Student: The target is the Tetratrico peptide repeat group 5 domain-containing protein from Nocardiaceae.

Target sequence: MEHLFSATAYSDARVLFERASLADFLGDEAGAVPLYEASLSAGLDGDRENQARIQLASSLRNVGRLHEALQVLRDFEFSNEYISARDAFVALTLWDIGDAAQALRSALQAANPATGKYRRAIGAYAAELSTRPEGNQ

Starting minibinder: MTPEERRARRRLRIRAERRLRRYAEELREAAAAGDSARLDRTLRDLEAYKARVRREYGLNPNDGERDA

This is the structural model for those sequences.
């Protein structure tokens, strides 16, 4: 009797996530993508769900699936601990897409918690980037 | 980066790969045995180890320094 179905069908969501992370660490990002997706489908939750979605988006970006990466980052309500990381990966993905103004906006949003007493001013200027004509960038 | 820094990063990466593969095997064994306490403990240890590797050594599979 083959046991392949029992071994693969009953992997814990957390085990699937760690397998994906290992593949990612070893440079097999194309292989990591389906493992991250399987972990999420298996009901990964909490802190690991936030991590999996960020790491999935990073892997998707690195294999050139840019709009999928952006969707993953935007279609989930990240907990506060991960918002800066989410915004940073959105920025990187938008840069690869070629949307430099929105990439810079997202990068400034990601850095904002660390800007101290200038946080409000920088946030306001970042929000205005999309209102400038592209020809003078 | 100096040659010494490159050699040190390579050694850290080899050690990290070996340790991560060992964790992956332990997770598989604990899950197969239905040992949820061992699984939970191993998952916590692995998370702490991964955080240390990122924080202290800057290892990232998406970083171009992997082969340098």
């Amino acid at each position: 009797m083959e046991h392949l179905f029992s071994a693969t069908a009953y992997s814990d969501a957390r085990v699937l996530f760690e397998r994906a992370s290992l593949a990612d660490f070893l440079g097999d990002e194309a292989g990591a993508v389906p493992l991250y997706e399987a972990s999420l489908s298996a009901g990964l939750d909490g802190d690991r769900e936030n991590q999996a979605r960020i790491q999935l988006a990073s892997s998707l970006r690195n294999v050139g699936r840019l709009h999928e990466a952006l969707q993953v980052l935007r279609d989930f309500e990240f907990s506060n601990e991960y918002i800066s990381a989410r915004d940073a990966f959105v920025a990187l993905t938008l840069w690869d897409i070629g949307d430099a103004a929105q990439a810079l906006r997202s990068a400034l949003q990601a850095a904002n918690p660390a800007t101290g007493k200038y946080r409000r001013a920088i946030g306001a200027y970042a929000a205005e980037l999309s209102t400038r004509p592209e020809g003078n960038q | 980066m100096t040659p010494e820094e490159r050699r040190a990063r390579r050694r850290l990466r080899i050690r990290a790969e070996r340790r991560l593969r060992r964790y992956a095997e332990e997770l598989r064994e604990a899950a197969a045995a239905g040992d949820s306490a061992r699984l939970d403990r191993t998952l916590r240890d692995l998370e702490a180890y991964k955080a240390r590797v990122r924080r202290e050594y800057g290892l990232n599979p998406n970083d171009g320094e992997r082969d340098a």

All structures and effects here come from computed predictions of the interface, not from measurements.

What does A16F+E47W+K50T do to the binder?

Tutor: Initially, Ala16 rests on the target's Phe25, and Glu47 and Lys50 lie near the target's Glu18, the lysine forming a salt bridge. This mutant ranks far lower, so the start remains our template. No reliable pose emerges. Added bulk or the lost salt bridge could be responsible.

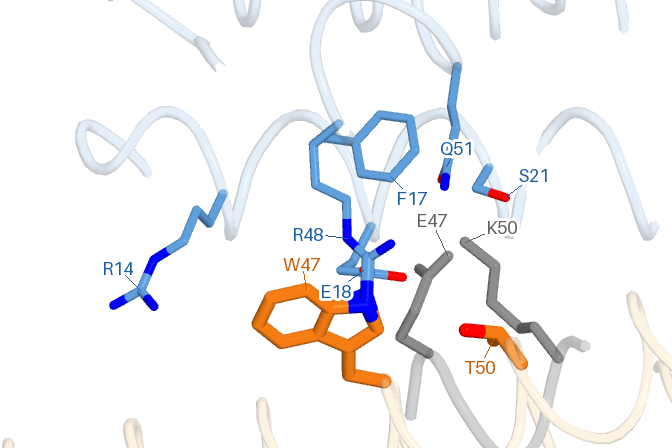
E47W+K50T near target Glu18, Arg48 and Gln51, with old side chains gray, new ones orange and target residues blue. Only one of the repeated predictions is pictured each time, with dashes for its possible hydrogen bonds; some don't hold up in repeat predictions, and the text doesn't count them.

Student: What about A24I alone?

Tutor: Ala24, in the binder's first helix, only grazes the target's Leu22. Predicted binding is much stronger, and this becomes the template. Ile24 lies against target Glu18, Arg19 and Leu22, probably filling space that alanine left empty. Elsewhere, binder Leu39 reaches target Asp12, while binder Leu59 leaves target Phe25.

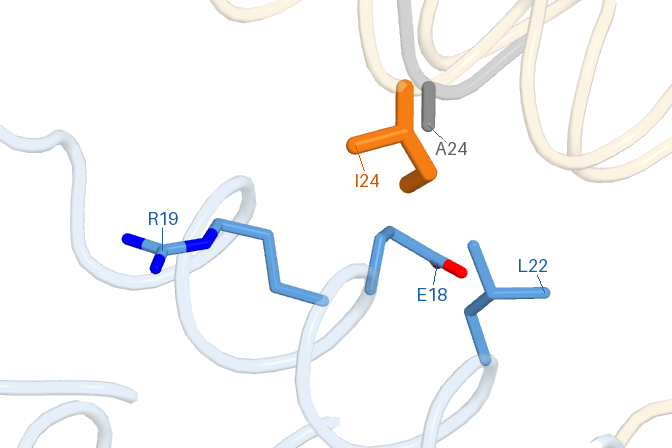
A24I beside target Glu18, Arg19 and Leu22.

Student: How does I24Y+L39N+K50I fare?

Tutor: It replaces that isoleucine, the leucine on target Asp12 and the lysine paired with target Glu18. The calculation strongly disfavors it, and the binder cannot be placed with confidence. Tyrosine may be too large, though either other mutation could also explain the result.

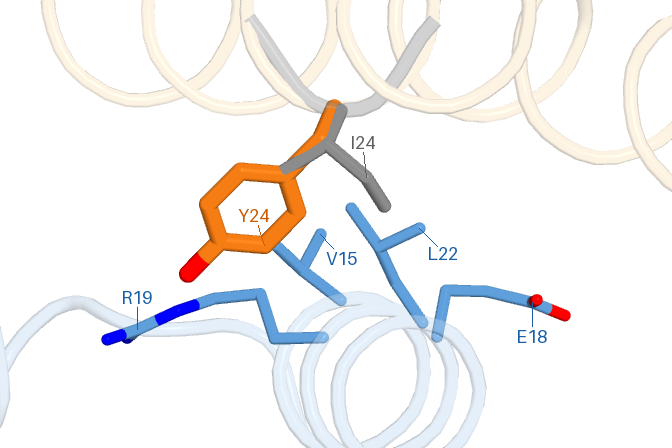
I24Y laid onto the template's pose, near target Val15, Glu18, Arg19 and Leu22.

Student: And E47Q+E65L?

Tutor: Neither glutamate has a consistent target partner in the template. The pair is predicted to be harmless, but brings no gain and is not kept. Gln47 hydrogen-bonds to target Glu18, perhaps merely replacing a bond to water, and the binder's loop residue Leu65 finds no steady contact.

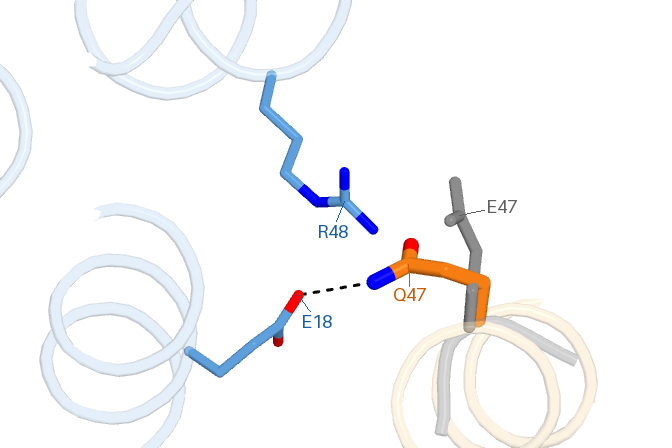
E47Q with target Glu18 and Arg48.

Student: What happens with A16V+R28E?

Tutor: Ala16 touches target Phe25, while Arg28, further along the first helix, has no regular partner. The modelled interface improves, making this the template. Val16 stays on Phe25 and Glu28 forms a salt bridge with target Arg19, although binder Arg21 loses target Leu26. Reversing the charge beside an arginine plausibly helps, but the valine may contribute too.

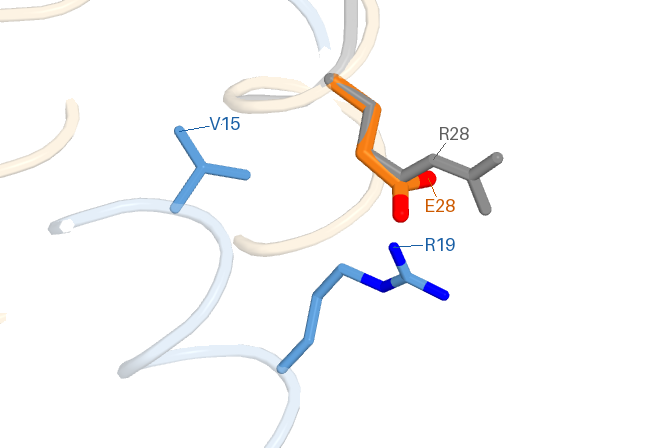
R28E near target Val15 and Arg19.

Student: What does E28Y+A31V+A32Y do?

Tutor: Glu28 holds that salt bridge, and Ala31 and Ala32 touch target Ala9 and Phe5, respectively. The mutant ranks lower. Tyr28 lies against target Ala9, Val15 and Arg19, hydrogen-bonding to the arginine. Val31 keeps Ala9, and Tyr32 meets target Leu4. The new packing may not repay the loss of the charge pair.

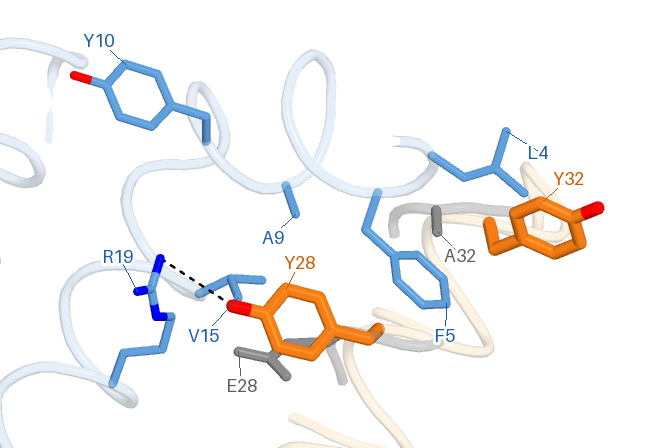
E28Y+A32Y among target Leu4, Phe5, Ala9, Val15 and Arg19.

Student: How about I24M+L39H+R66E?

Tutor: Ile24 sits against target Glu18, Arg19 and Leu22. Leu39 now only brushes target Asp12, Arg14 and Val15, and Arg66 has no stable contact. The modelled interface deteriorates sharply. Met24 keeps the same neighbors, His39 meets Val15, and Glu66 stays unengaged. Binder Leu27 loses Val15, while binder Ala31 gains target Tyr10. These contacts hardly explain so large a drop, though flexible methionine may fit less snugly than branched isoleucine.

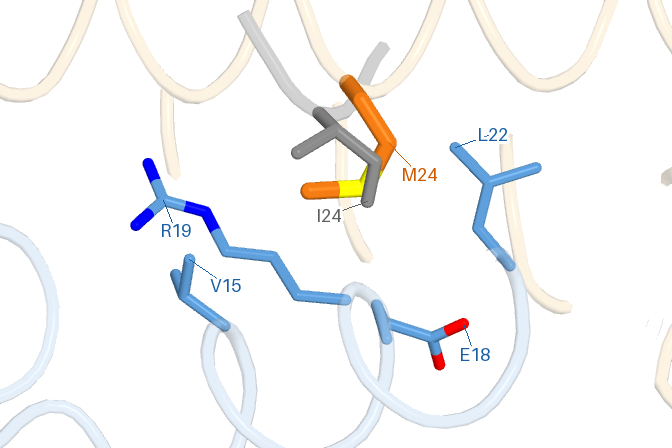
I24M with target Val15, Glu18, Arg19 and Leu22.

Student: And I14L+E65D?

Tutor: Neither binder residue consistently touches the target. The ranking is about the same, so the template stands. The replacements make no steady contact either, which probably explains why these conservative swaps matter little.

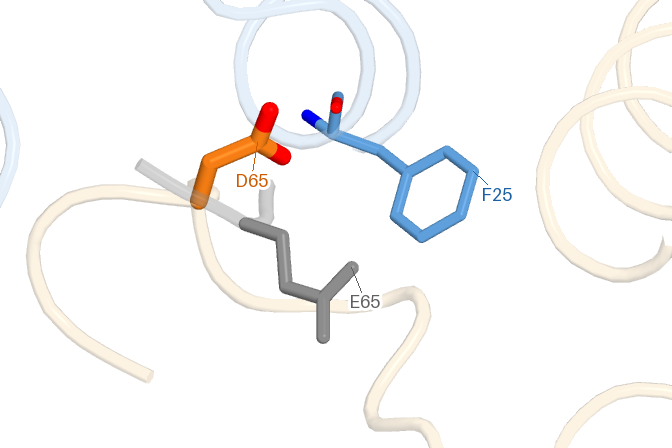
E65D shown with target Phe25.

Student: What comes of N60M+R66Q?

Tutor: Both are in the binder's loop, where Asn60 skims target Phe25 and Arg66 lacks a fixed partner. Predicted binding is essentially unchanged, and neither mutation is retained. Met60 still only skims the ring, so it presumably buries little extra surface, and Gln66 remains free. Binder Glu17 picks up a contact with Phe25, without evident benefit.

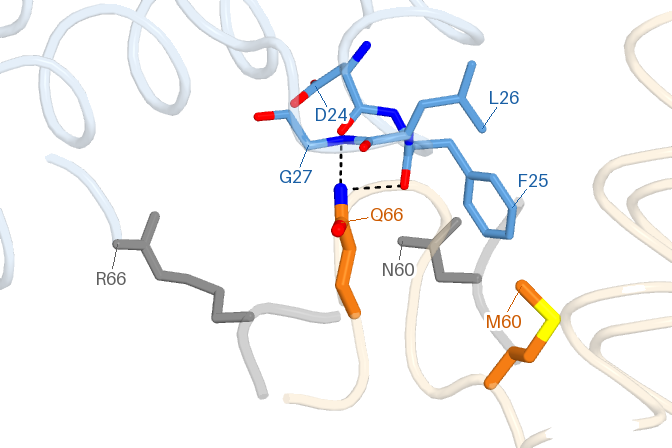
N60M+R66Q near target Asp24, Phe25, Leu26 and Gly27, with the old binder laid onto the new pose.

Student: What about L46E+E65F?

Tutor: Leu46, in the second helix, leans on target Glu18, while Glu65 has no lasting contact. The calculation is indifferent, and the template stays. Glu46 still lies against Glu18 despite their like charges, Phe65 finds no partner, and binder Asn62 gains a hydrogen bond to target Gln51. The contacts leave it unclear why the expected repulsion has no net cost.

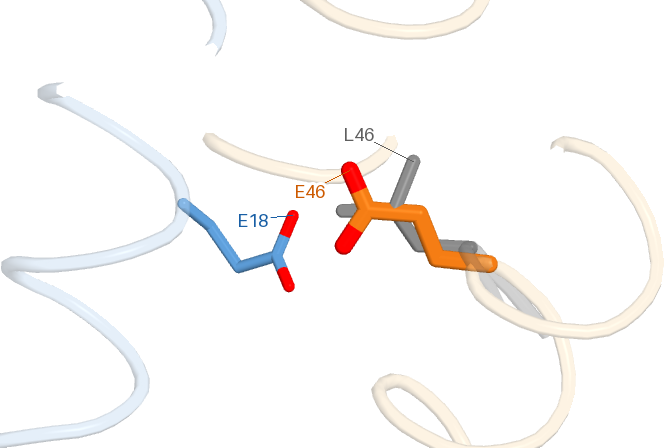
L46E beside target Glu18.

Student: How does L39H+L43W+P61W compare?

Tutor: Leu43 rests on target Arg14. Leu39 lightly touches the same region, and Pro61 brushes target Ser21 and Phe25. The combination is predicted to be very harmful. Trp43 contacts target Arg14 and Glu18, Trp61 covers Ser21 and Phe25, and His39 just reaches Arg14. The pose shifts, and although the loop gains contacts, binder Arg13, Val16 and Leu20 lose interactions with Phe25. The large rings may lever the first helix out of place.

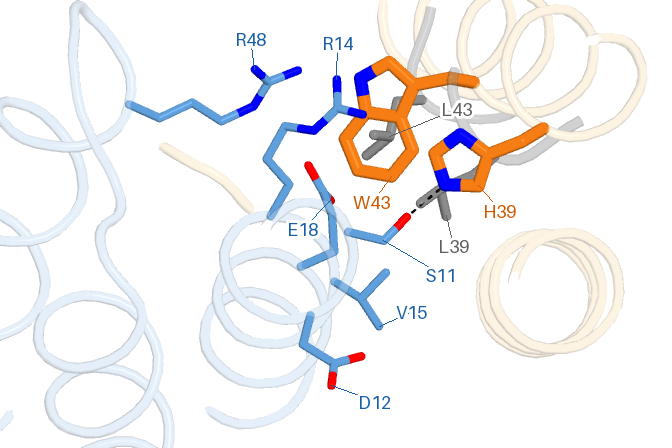
L39H+L43W near target Asp12, Arg14, Val15, Glu18 and Arg48.

Student: And D40T+R66K?

Tutor: Asp40 forms a salt bridge with target Arg14, whereas Arg66 has no steady partner. The mutant ranks about level with the template and is not adopted. Thr40 gives up the bridge, and Lys66 touches target Gly27. That bridge seems dispensable, as solvent-exposed ones often are, unless the loop contact compensates.

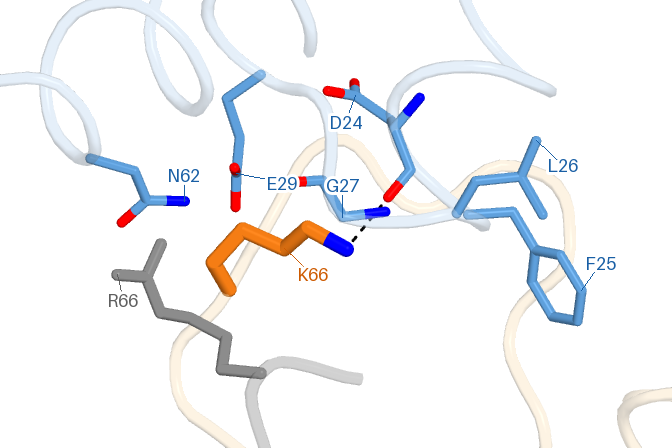
R66K near target Phe25, Gly27 and Glu29, with the old binder laid onto the new pose.

Student: What does L27V+L43Q+R66K do?

Tutor: Leu27 lies against target Val15 and Glu18, Leu43 against target Arg14, and Arg66 is unengaged. Predicted binding is much weaker. Val27 keeps its neighbors and Lys66 has no stable contact, but Gln43 leaves Arg14 to hydrogen-bond with target Glu18 and Arg48. The binder shifts, taking its Arg13 and Val16 off target Phe25. Since R66K is tolerated alongside D40T, the helix mutations are likelier causes, with polar Gln43 perhaps drawing the binder toward new partners.

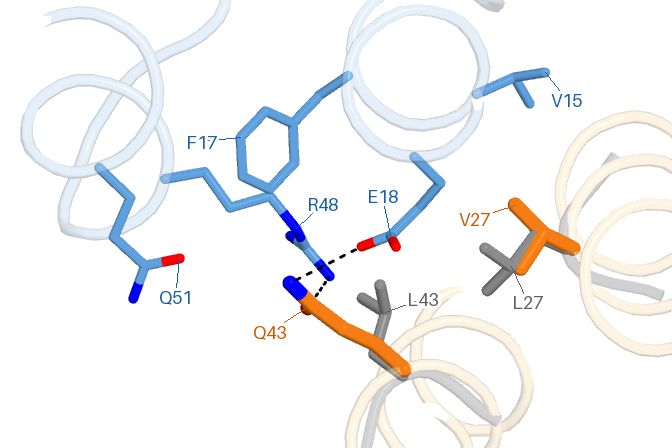
L27V+L43Q near target Val15, Glu18 and Arg48, with the old binder laid onto the new pose.

Student: How about P61L+N62W?

Tutor: Pro61 has glancing contact with target Ser21 and Phe25, and binder Asn62 hydrogen-bonds to target Gln55. The modelled interface holds about steady, so the template is unchanged. Leu61 settles on Phe25, and Trp62 on target Gln55, Ser58 and Phe89. The extra packing may simply balance the lost hydrogen bond.

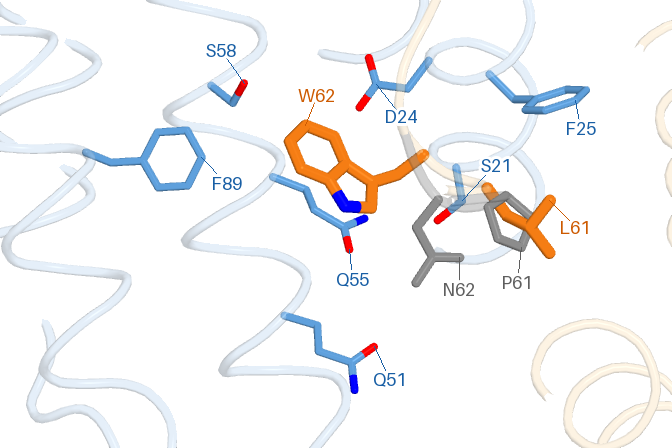
P61L+N62W with target Phe25, Gln55, Ser58 and Phe89.

Student: What happens with R13K+L43R+R66E?

Tutor: Arg13 lies against target Phe25 and hydrogen-bonds to its backbone. Leu43 touches target Arg14, and Arg66 has no regular contact. This mutant is heavily disfavored by the calculation. The binder takes a different pose, with neither Lys13 nor Glu66 steadily engaged. Arg43 meets target Glu18 but sits near the like-charged target Arg48. Both that repulsion and the missing backbone bond could contribute.

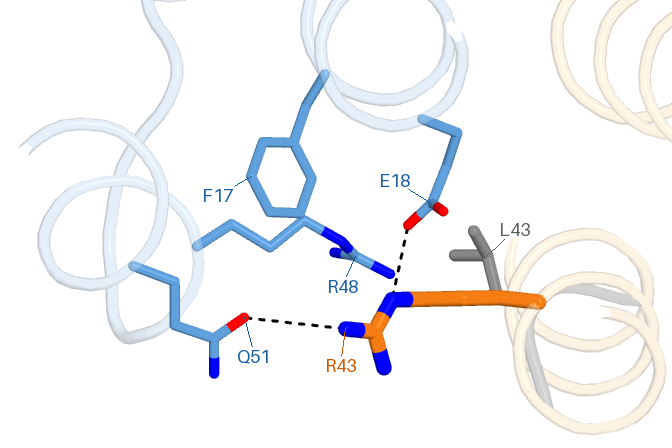
L43R near target Phe17, Glu18, Arg48 and Gln51, with the old binder laid onto the new pose.

Student: And E17A+L20I+L27A?

Tutor: Glu17 touches target Leu26, Leu20 spans target Leu22 and Phe25, and Leu27 contacts target Val15 and Glu18. The mutant ranks higher and becomes the template. Ala17 sits against Phe25 and Leu26, Ile20 keeps Leu22, and Ala27 scarcely reaches Val15. Binder Arg21 gains Leu22, binder Glu28 gains Val15, and binder Asn62 hydrogen-bonds to target Gln51. Removing a charge beside a hydrophobic patch may help, and smaller side chains may let the helix settle, but no mutation can be credited alone.

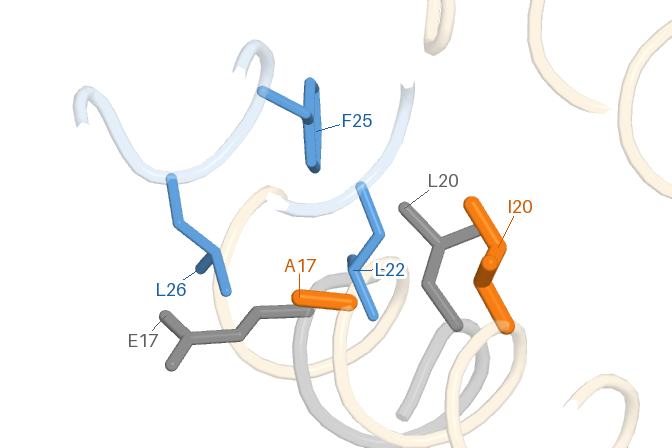
E17A+L20I against target Leu22, Phe25 and Leu26.

Student: Which design ranks highest overall?

Tutor: That last template, carrying A16V+E17A+L20I+A24I+L27A+R28E. It ranks far above the start, and its interface is predicted with confidence.

Its sequence: MTPEERRARRRLRIRVARRIRRYIEEAEEAAAAGDSARLDRTLRDLEAYKARVRREYGLNPNDGERDA

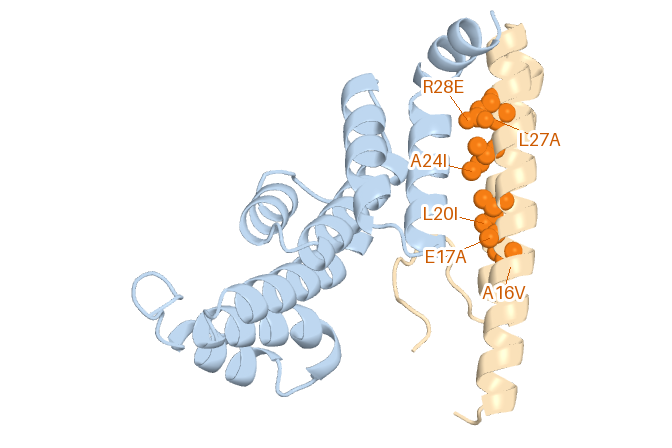
The whole final complex, with the target pale blue, the binder pale orange and side chains that differ from the start as orange spheres.

Student: So what does this target want from a binder?

Tutor: The predictions favor compact hydrophobic side chains along the binder's first helix. The clearest case, and the only mutation seen alone, is Ile24 against target Glu18, Arg19 and Leu22. Binder Val16, Ala17 and Ile20 cover the target's patch of Leu22, Phe25 and Leu26, and alanine suffices at binder position 27. Polar contacts flank this stretch: binder Arg13 bonds to the backbone of Phe25, and binder Glu28 pairs with Arg19.

On the second helix, the predictions favor keeping Leu39, Leu43 on target Arg14, and Lys50 paired with target Glu18. Every mutant replacing one of them ranks far lower, though always with other mutations present. Binder Asp40, Leu46 and the loop appear more forgiving.

With the same caution about combined mutations, the predictions argue against aromatic residues at binder positions 16, 24 and 28, methionine at 24, and bulky or polar replacements at 43. Extra contacts elsewhere do not appear to make up for moving the first helix off the target's Phe25.